The target is an ANTAR domain-containing protein from Winslowiella arboricola.

Target sequence: MAQRELLERGVRRAALLWAGKQTANYQQLYVATGLTEAQAHQRALTLTDQTAIIMAHKFTEAADRDAWALSRMHGMEMDEAHALLLRHAINVLKRGSTDGQ

Starting binder sequence: MESKLDEFLDNRFASIALESAVKASLKVAKSQGIDKEFQKELIESFASSDFFKYFLKTHKGTPSDAIEKALKRLR

The predicted pose of the binder on its target:
Amino acid sequence: MAQRELLERGVRRAALLWAGKQTANYQQLYVATGLTEAQAHQRALTLTDQTAIIMAHKFTEAADRDAWALSRMHGMEMDEAHALLLRHAINVLKRGSTDGQ
Amino acid sequence: MESKLDEFLDNRFASIALESAVKASLKVAKSQGIDKEFQKELIESFASSDFFKYFLKTHKGTPSDAIEKALKRLR
Repeated sequence: MAQRELLERGVRRAALLWAGKQTANYQQLYVATGLTEAQAHQRALTLTDQTAIIMAHKFTEAADRDAWALSRMHGMEMDEAHALLLRHAINVLKRGSTDGQ
Repeated sequence: MESKLDEFLDNRFASIALESAVKASLKVAKSQGIDKEFQKELIESFASSDFFKYFLKTHKGTPSDAIEKALKRLR
């Protein structure tokens, strides 16, 4: 379903934005171990990118699991429940990546 | 009712975000062969971030549980 795929892509994108905000902090940790700035940046990017992929997968799994319960408890259609859950996942990740101020 | 449900779902996903970010970061760091002291510094850097503070405000559990779980994974 096109809506579900768009929302799942949105979750991955939001997680990657969060990961991007962490890269500088992790880069500093790698420099402390003796890596050059370029080496540390590449290692930090790998760390944060792979972390975001795992996070997005966990959010999608949680949405799949919770859609059944939400549909039963609140009388929503399964597709409606799933879309609601994915939208909340996106919002949480976006607030987490922008509210780092 | 919709506002109440939205708050519940936001809190649930905030909890998932906190736990998965810590677990995923550690899993990837271990795959890079990084020692435990570096892994501890990763978690402490994350725990002091504004990202972590944001999710603590929305998390329904006690604020220390997420930090304790993260530190236990370094042992």

All structures and outcomes below were computed with a structural model and, however plausible, have not been verified by experiment.

## Mutant 1: binder positions 6 and 54

The mutations were D6→E in helix 1, where aspartate hydrogen-bonded to target H88, and Y54→F in helix 3, where tyrosine hydrogen-bonded to target R95. The mutant came out about level with the starting design in the prediction, so that design remained the parent. E6 only grazed H88, while F54 lay against target R95, G96 and D99. New contacts, including a backbone hydrogen bond between binder D10 and H88, may have offset the lost bonds.

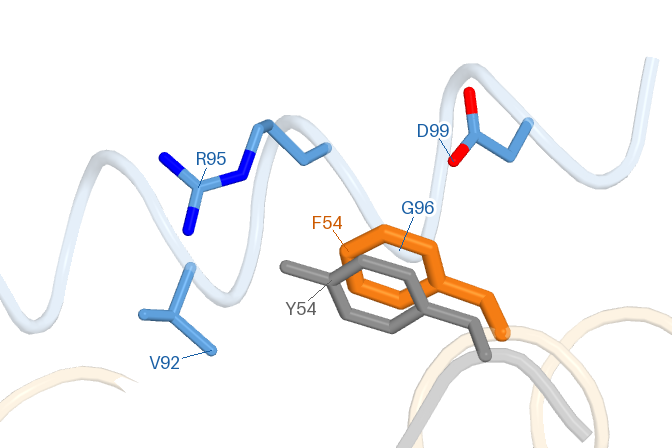
Y54→F beside target R95, G96 and D99, with the old side chain gray, the new one orange and target residues blue. Throughout, dashed lines are the polar contacts of just the one model drawn; a bond that most other predictions lack is treated as absent in the text.

## Mutant 2: binder positions 20 and 28

In helix 1, S20→Q replaced a serine touching target M55 and K58, and V28→L a valine touching target L47 and Q50. This pair came out far behind the parent in the prediction. The model could not place the binder reliably. The longer side chains may have crowded the target helix, but no contacts were available to show it.

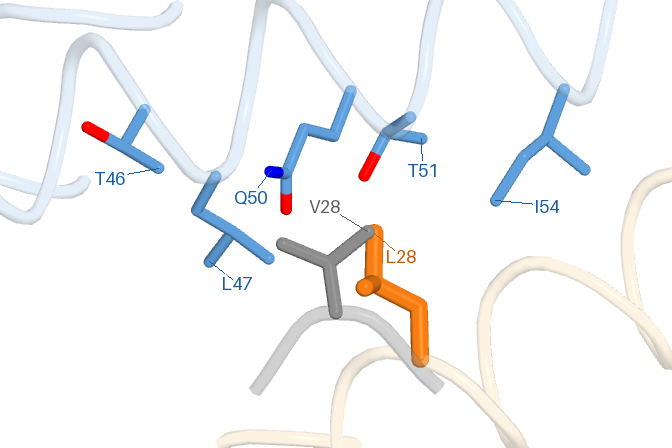
V28→L with target L47, Q50 and T51.

## Mutant 3: binder positions 10, 32 and 55

This mutant combined D10→Q, Q32→L and F55→Y. In helix 1, D10 had a hydrogen bond to target H88 and a salt bridge to target R95, while Q32 hydrogen-bonded to target Y30 and the R43 backbone. F55, in helix 3, had no consistent target contact.

The prediction put the mutant far behind, with no dependable binding arrangement. Glutamine lacks aspartate's charge and leucine's side chain cannot hydrogen-bond, so polar anchors at both ends of helix 1 were probably compromised.

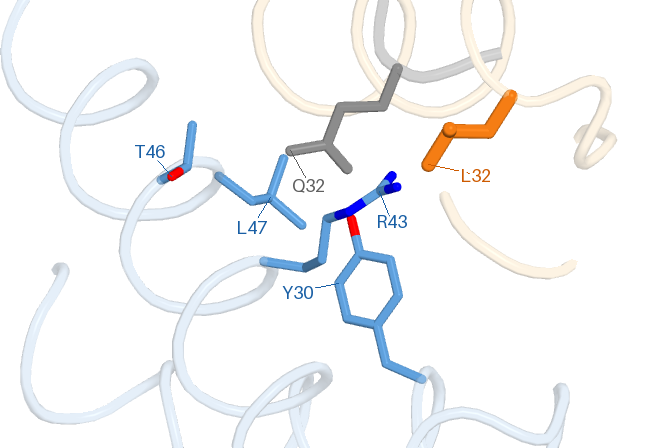
Q32→L, with the mutant overlaid on the parent's pose, near target Y30 and R43.

## Mutant 4: binder positions 25, 38 and 41

S25→I changed a helix 1 serine that only brushed target Y26, L47 and T51. In helix 2, F38→T removed a ring lying against target L29, Y30 and T33, and E41→K reversed a charge at the fringe of L29.

The mutant came out ahead in the prediction and became the parent. I25 met L47, T38 kept the T33 contact, K41 rested on L29, and binder L42 reached Y30. Isoleucine and the hydrocarbon stem of lysine plausibly covered the target's leucines better, though no mutation was tested alone.

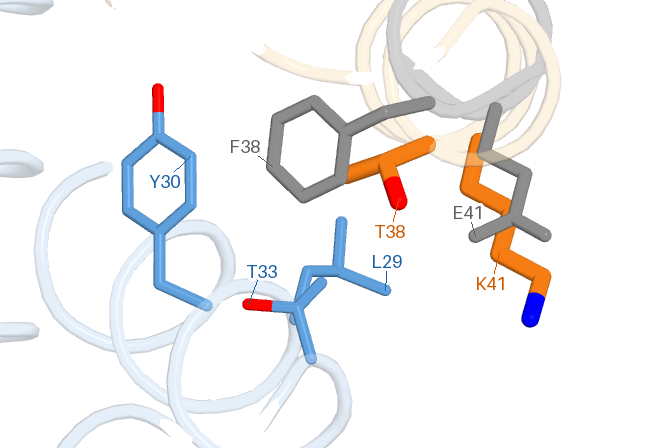
F38→T and E41→K with target L29, Y30 and T33.

## Mutant 5: binder positions 18 and 24

L18→I and A24→V both lay in helix 1, where L18 had no regular target partner and A24 touched target T51 and I54. In the prediction this mutant drew roughly even, and the parent was kept. I18 remained out of contact, and V24 added target Q50, while binder S20 lost target K58. Position 24 apparently had room for a small branched side chain.

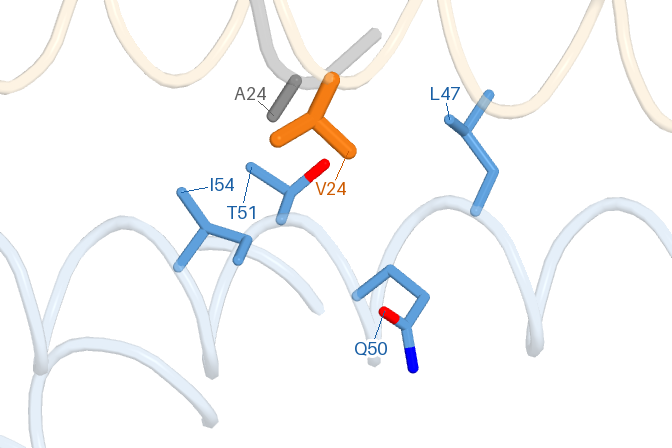
A24→V with target Q50, T51 and I54.

## Mutant 6: binder positions 17, 46 and 51

The mutations were A17→E in helix 1, F46→L in helix 2 and F51→L in helix 3. A17 had touched target F59, both phenylalanines met target W18, and F51 also made a backbone hydrogen bond with target G96.

The mutant came out behind the parent in the prediction. Both leucines still reached W18, but the G96 bond was gone. E17 hydrogen-bonded to W18 while lying against target F59 and L93. Placing a charge among these nonpolar residues may have cost more than the new bond returned.

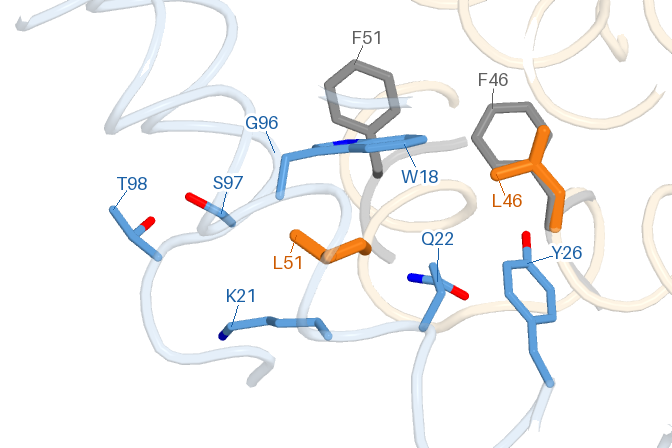
F51→L and F46→L with target W18, K21 and G96.

## Mutant 7: binder positions 20 and 24

S20→E and A24→T altered neighboring turns of helix 1, where serine faced target M55 and K58 and alanine faced target T51 and I54. The prediction placed this mutant ahead, making it the new parent. E20 lay against K58, T24 touched target Q50 and T51, and binder A21 picked up M55. A negative charge near the lysine and a hydroxyl near polar residues were both plausible benefits, although no salt bridge or hydrogen bond appeared at either position.

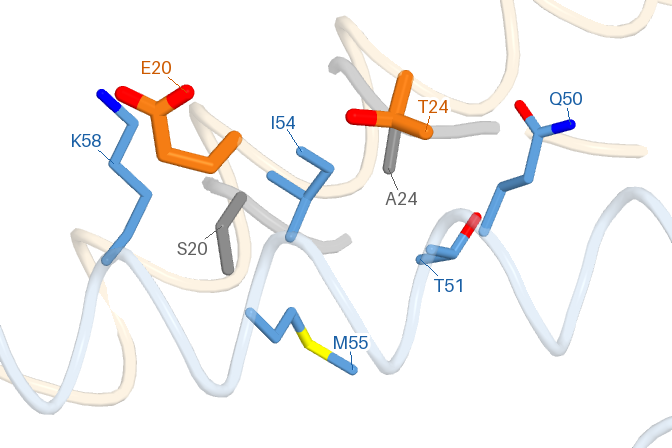
A24→T and S20→E with target Q50, T51, M55 and K58.

## Mutant 8: binder positions 32 and 42

Q32→Y replaced the helix 1 glutamine bonded to target Y30 and the R43 backbone. L42→F enlarged a helix 2 leucine nestled among target Y26, L29, Y30 and L47. Together they came out far behind in the prediction.

The binder shifted on the target. Y32 hydrogen-bonded to R43 but lost the Y30 bond, F42 moved toward target Q28 and A32, and binder T24 left target Q50 and T51. The rings were probably too bulky for the original fit.

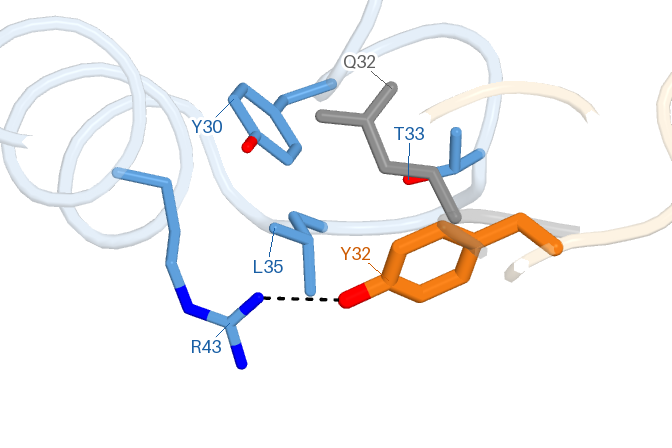
Q32→Y, with the parent overlaid on the new pose, near target Y30, T33 and R43.

## Mutant 9: binder positions 28, 29 and 46

This mutant carried V28→Q and A29→F in helix 1 and F46→A in helix 2. V28 had touched target L47 and Q50, A29 had skimmed target Y30, and F46 had rested on target W18 and M55.

It came out behind the parent in the prediction, with the binder repositioned. Q28 hydrogen-bonded to Q50, and F29 met target L29 and Y30. However, A46 reached neither former partner, and binder Q32 lost its backbone bonds with target R43. Those losses seemingly outweighed the gains.

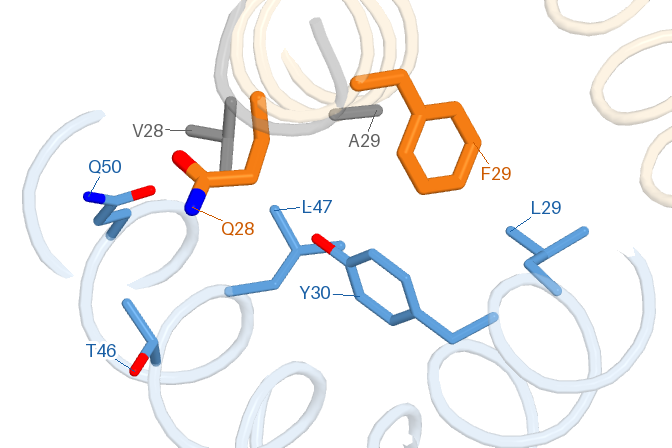
V28→Q and A29→F with target L29, Y30, L47 and Q50.

## Mutant 10: binder positions 32 and 50

Q32→R changed the glutamine linking helix 1 to target Y30 and R43. D50→T changed a helix 3 residue with a backbone hydrogen bond to target R95. The prediction left this mutant far behind the parent.

In a displaced binder, R32 lay against target T33 and L35 without the old hydrogen bonds, and T50 had no lasting contact. Losing those bonds probably hurt, as did bringing a positive charge close to R43.

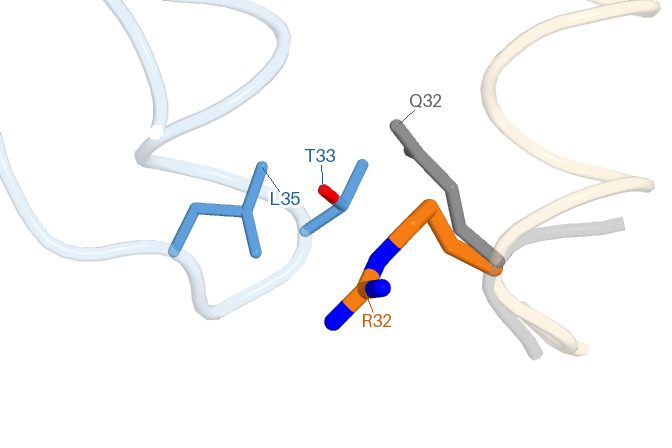
Q32→R, with the parent overlaid on the new pose, near target T33 and L35.

## Mutant 11: binder positions 10 and 28

D10→E lengthened the helix 1 aspartate engaging target H88, V92 and R95, while V28→A trimmed the valine against target L47 and Q50. This combination came out far behind in the prediction. E10 kept the R95 salt bridge but lost H88 and V92, and A28 touched only L47. Charge alone seemed insufficient at position 10, though the smaller residue at 28 may also have contributed.

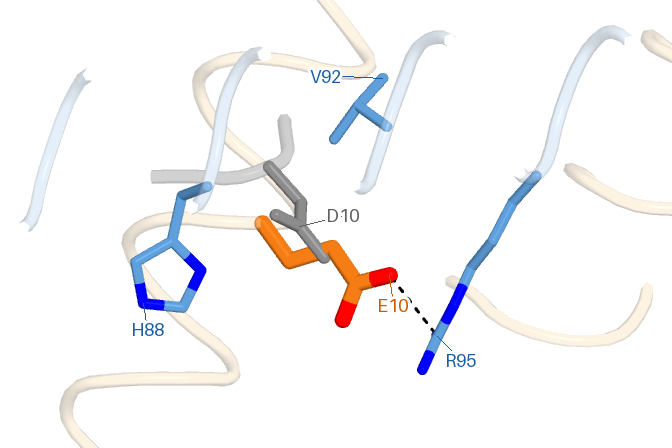
D10→E with target H88, V92 and R95.

## Mutant 12: binder positions 13, 20 and 50

F13→Y added a hydroxyl to the helix 1 ring surrounded by target F59, L85, H88, A89 and V92. E20→Q removed the charge beside target K58, and D50→E lengthened the residue against target R95.

In the prediction, the mutant came out behind. Y13 kept the ring's contacts and hydrogen-bonded to target D66, Q20 stayed on K58, and E50 traded R95 for target D99. Weaker charge pairing at positions 20 and 50 may have been responsible, so tyrosine itself could not be judged.

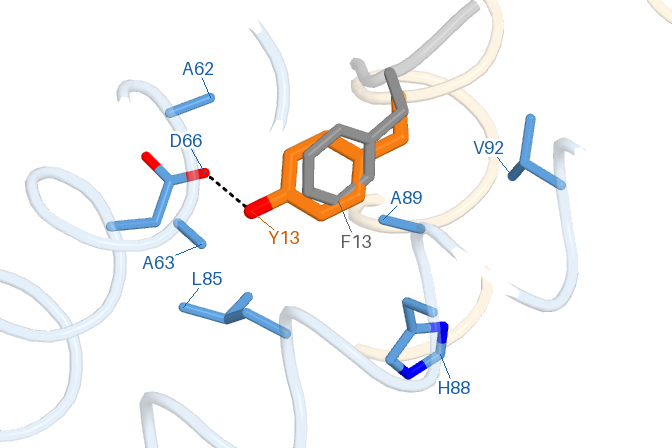
F13→Y with target D66, L85, H88, A89 and V92.

## Mutant 13: binder positions 51 and 54

F51→E and Y54→H both fell in helix 3. F51 had contacted target W18, M55, V92, L93 and G96, with a backbone hydrogen bond to target R95, and Y54 had leaned on R95. This mutant came out ahead in the prediction and took over as the parent.

E51 lay against target K21 and T98, while H54 hydrogen-bonded to the R95 backbone and touched target G96, S97 and T98. Polar side chains may have suited the target's polar tail and nearby lysine. Binder A21 also reached W18, perhaps partly replacing the lost ring.

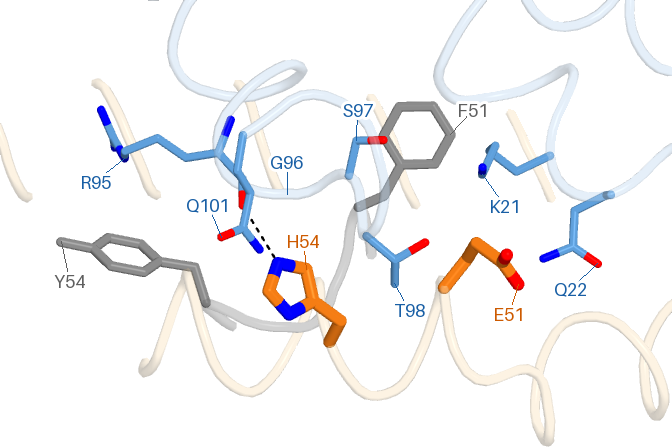
F51→E and Y54→H, with the parent overlaid on the new pose, near target K21, R95, G96 and T98.

## Mutant 14: binder positions 10, 28 and 68

D10→E, at target H88, V92 and R95, was combined with V28→H, at target L47 and Q50, and E68→D, a helix 4 position without stable target contact. The mutant came out far behind in the prediction, and its placement was uncertain. With no contacts to inspect, a poorer fit at either helix 1 position was only a guess.

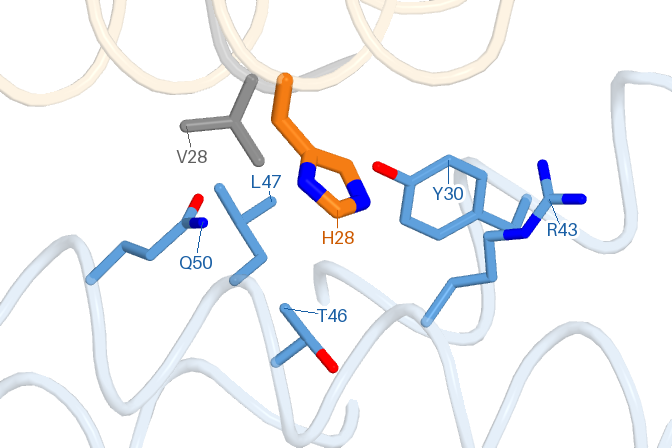
V28→H with target L47 and Q50.

## Mutant 15: binder positions 29 and 45

A29→L enlarged a helix 1 alanine just brushing target Y30, and S45→V replaced a helix 2 serine at the edge of target Q22, N25 and L29. The prediction put this pair far behind the parent.

The new leucine met target L47, and V45 met target N25, Y26 and L29. Meanwhile binder I25 lost Y26, F46 lost Q22, and Q32 lost a backbone bond with target R43. The added bulk probably disturbed neighboring contacts.

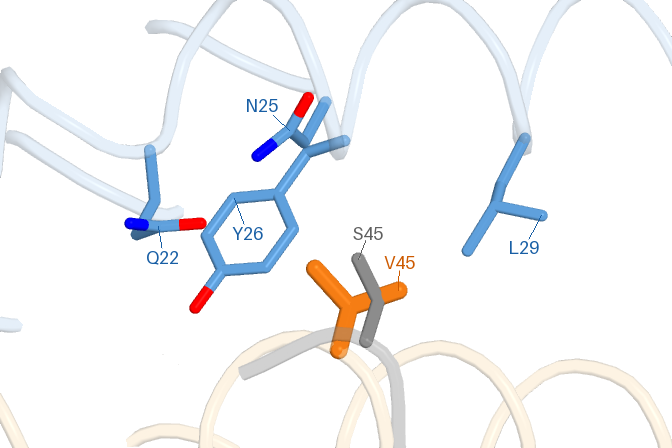
S45→V with target Q22, N25, Y26 and L29.

## Mutant 16: binder positions 10 and 45

D10→E, at target H88, V92 and R95, was paired with S45→V, bordering target Q22, N25 and L29. This mutant came out far behind in the prediction. E10 again kept only its salt bridge, and with V45 against target N25 and Y26, binder I25 and F46 again lost Y26 and Q22, respectively. The repeated patterns suggested that each mutation had its own cost.

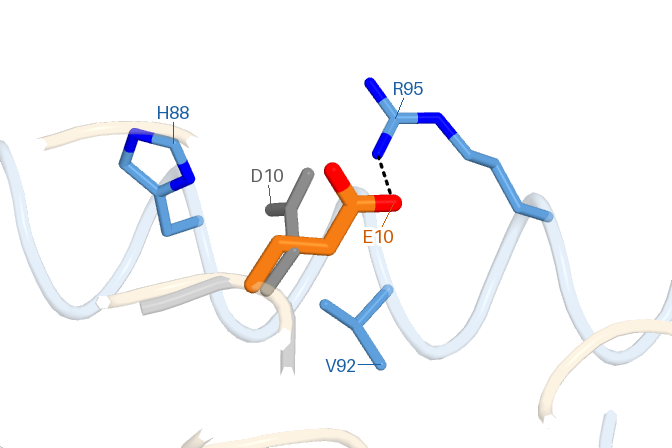
D10→E beside target H88, V92 and R95.

## The final design

Mutant 13 was the best overall and came out far ahead of the starting design in the prediction. It carried S20→E, A24→T, S25→I, F38→T, E41→K, F51→E and Y54→H.

Final binder sequence: MESKLDEFLDNRFASIALEEAVKTILKVAKSQGIDKETQKKLIESFASSDEFKHFLKTHKGTPSDAIEKALKRLR

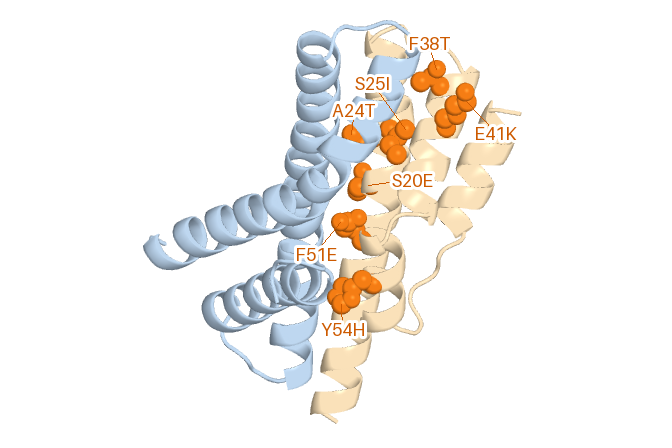
The whole final complex, with the target pale blue, the binder pale orange and side chains that differ from the start as orange spheres.

## What the predictions favored

The predictions favored a long helix 1 with a polar anchor near each end: aspartate at 10 for target H88 and R95, and glutamine at 32 for target Y30 and R43. Between them, binder F13 filled the largely nonpolar patch around target F59, L85 and V92, E20 faced target K58, and a small T24 met target Q50 and T51. Binder I25, V28 and L42 supplied aliphatic cover for target L47, and F46 an aromatic partner for target W18. In helix 3, polar E51 and H54 suited target K21 and the tail beyond R95.

Every mutant that replaced binder D10, V28, Q32 or F46 came out behind, as did those with added bulk at 29, 42 or 45 or a charge at 17. Since mutations always came in groups, these were cautions rather than proven individual effects. Overall, the predictions favored preserving the anchors and the close fit around them over gaining a new contact at their expense.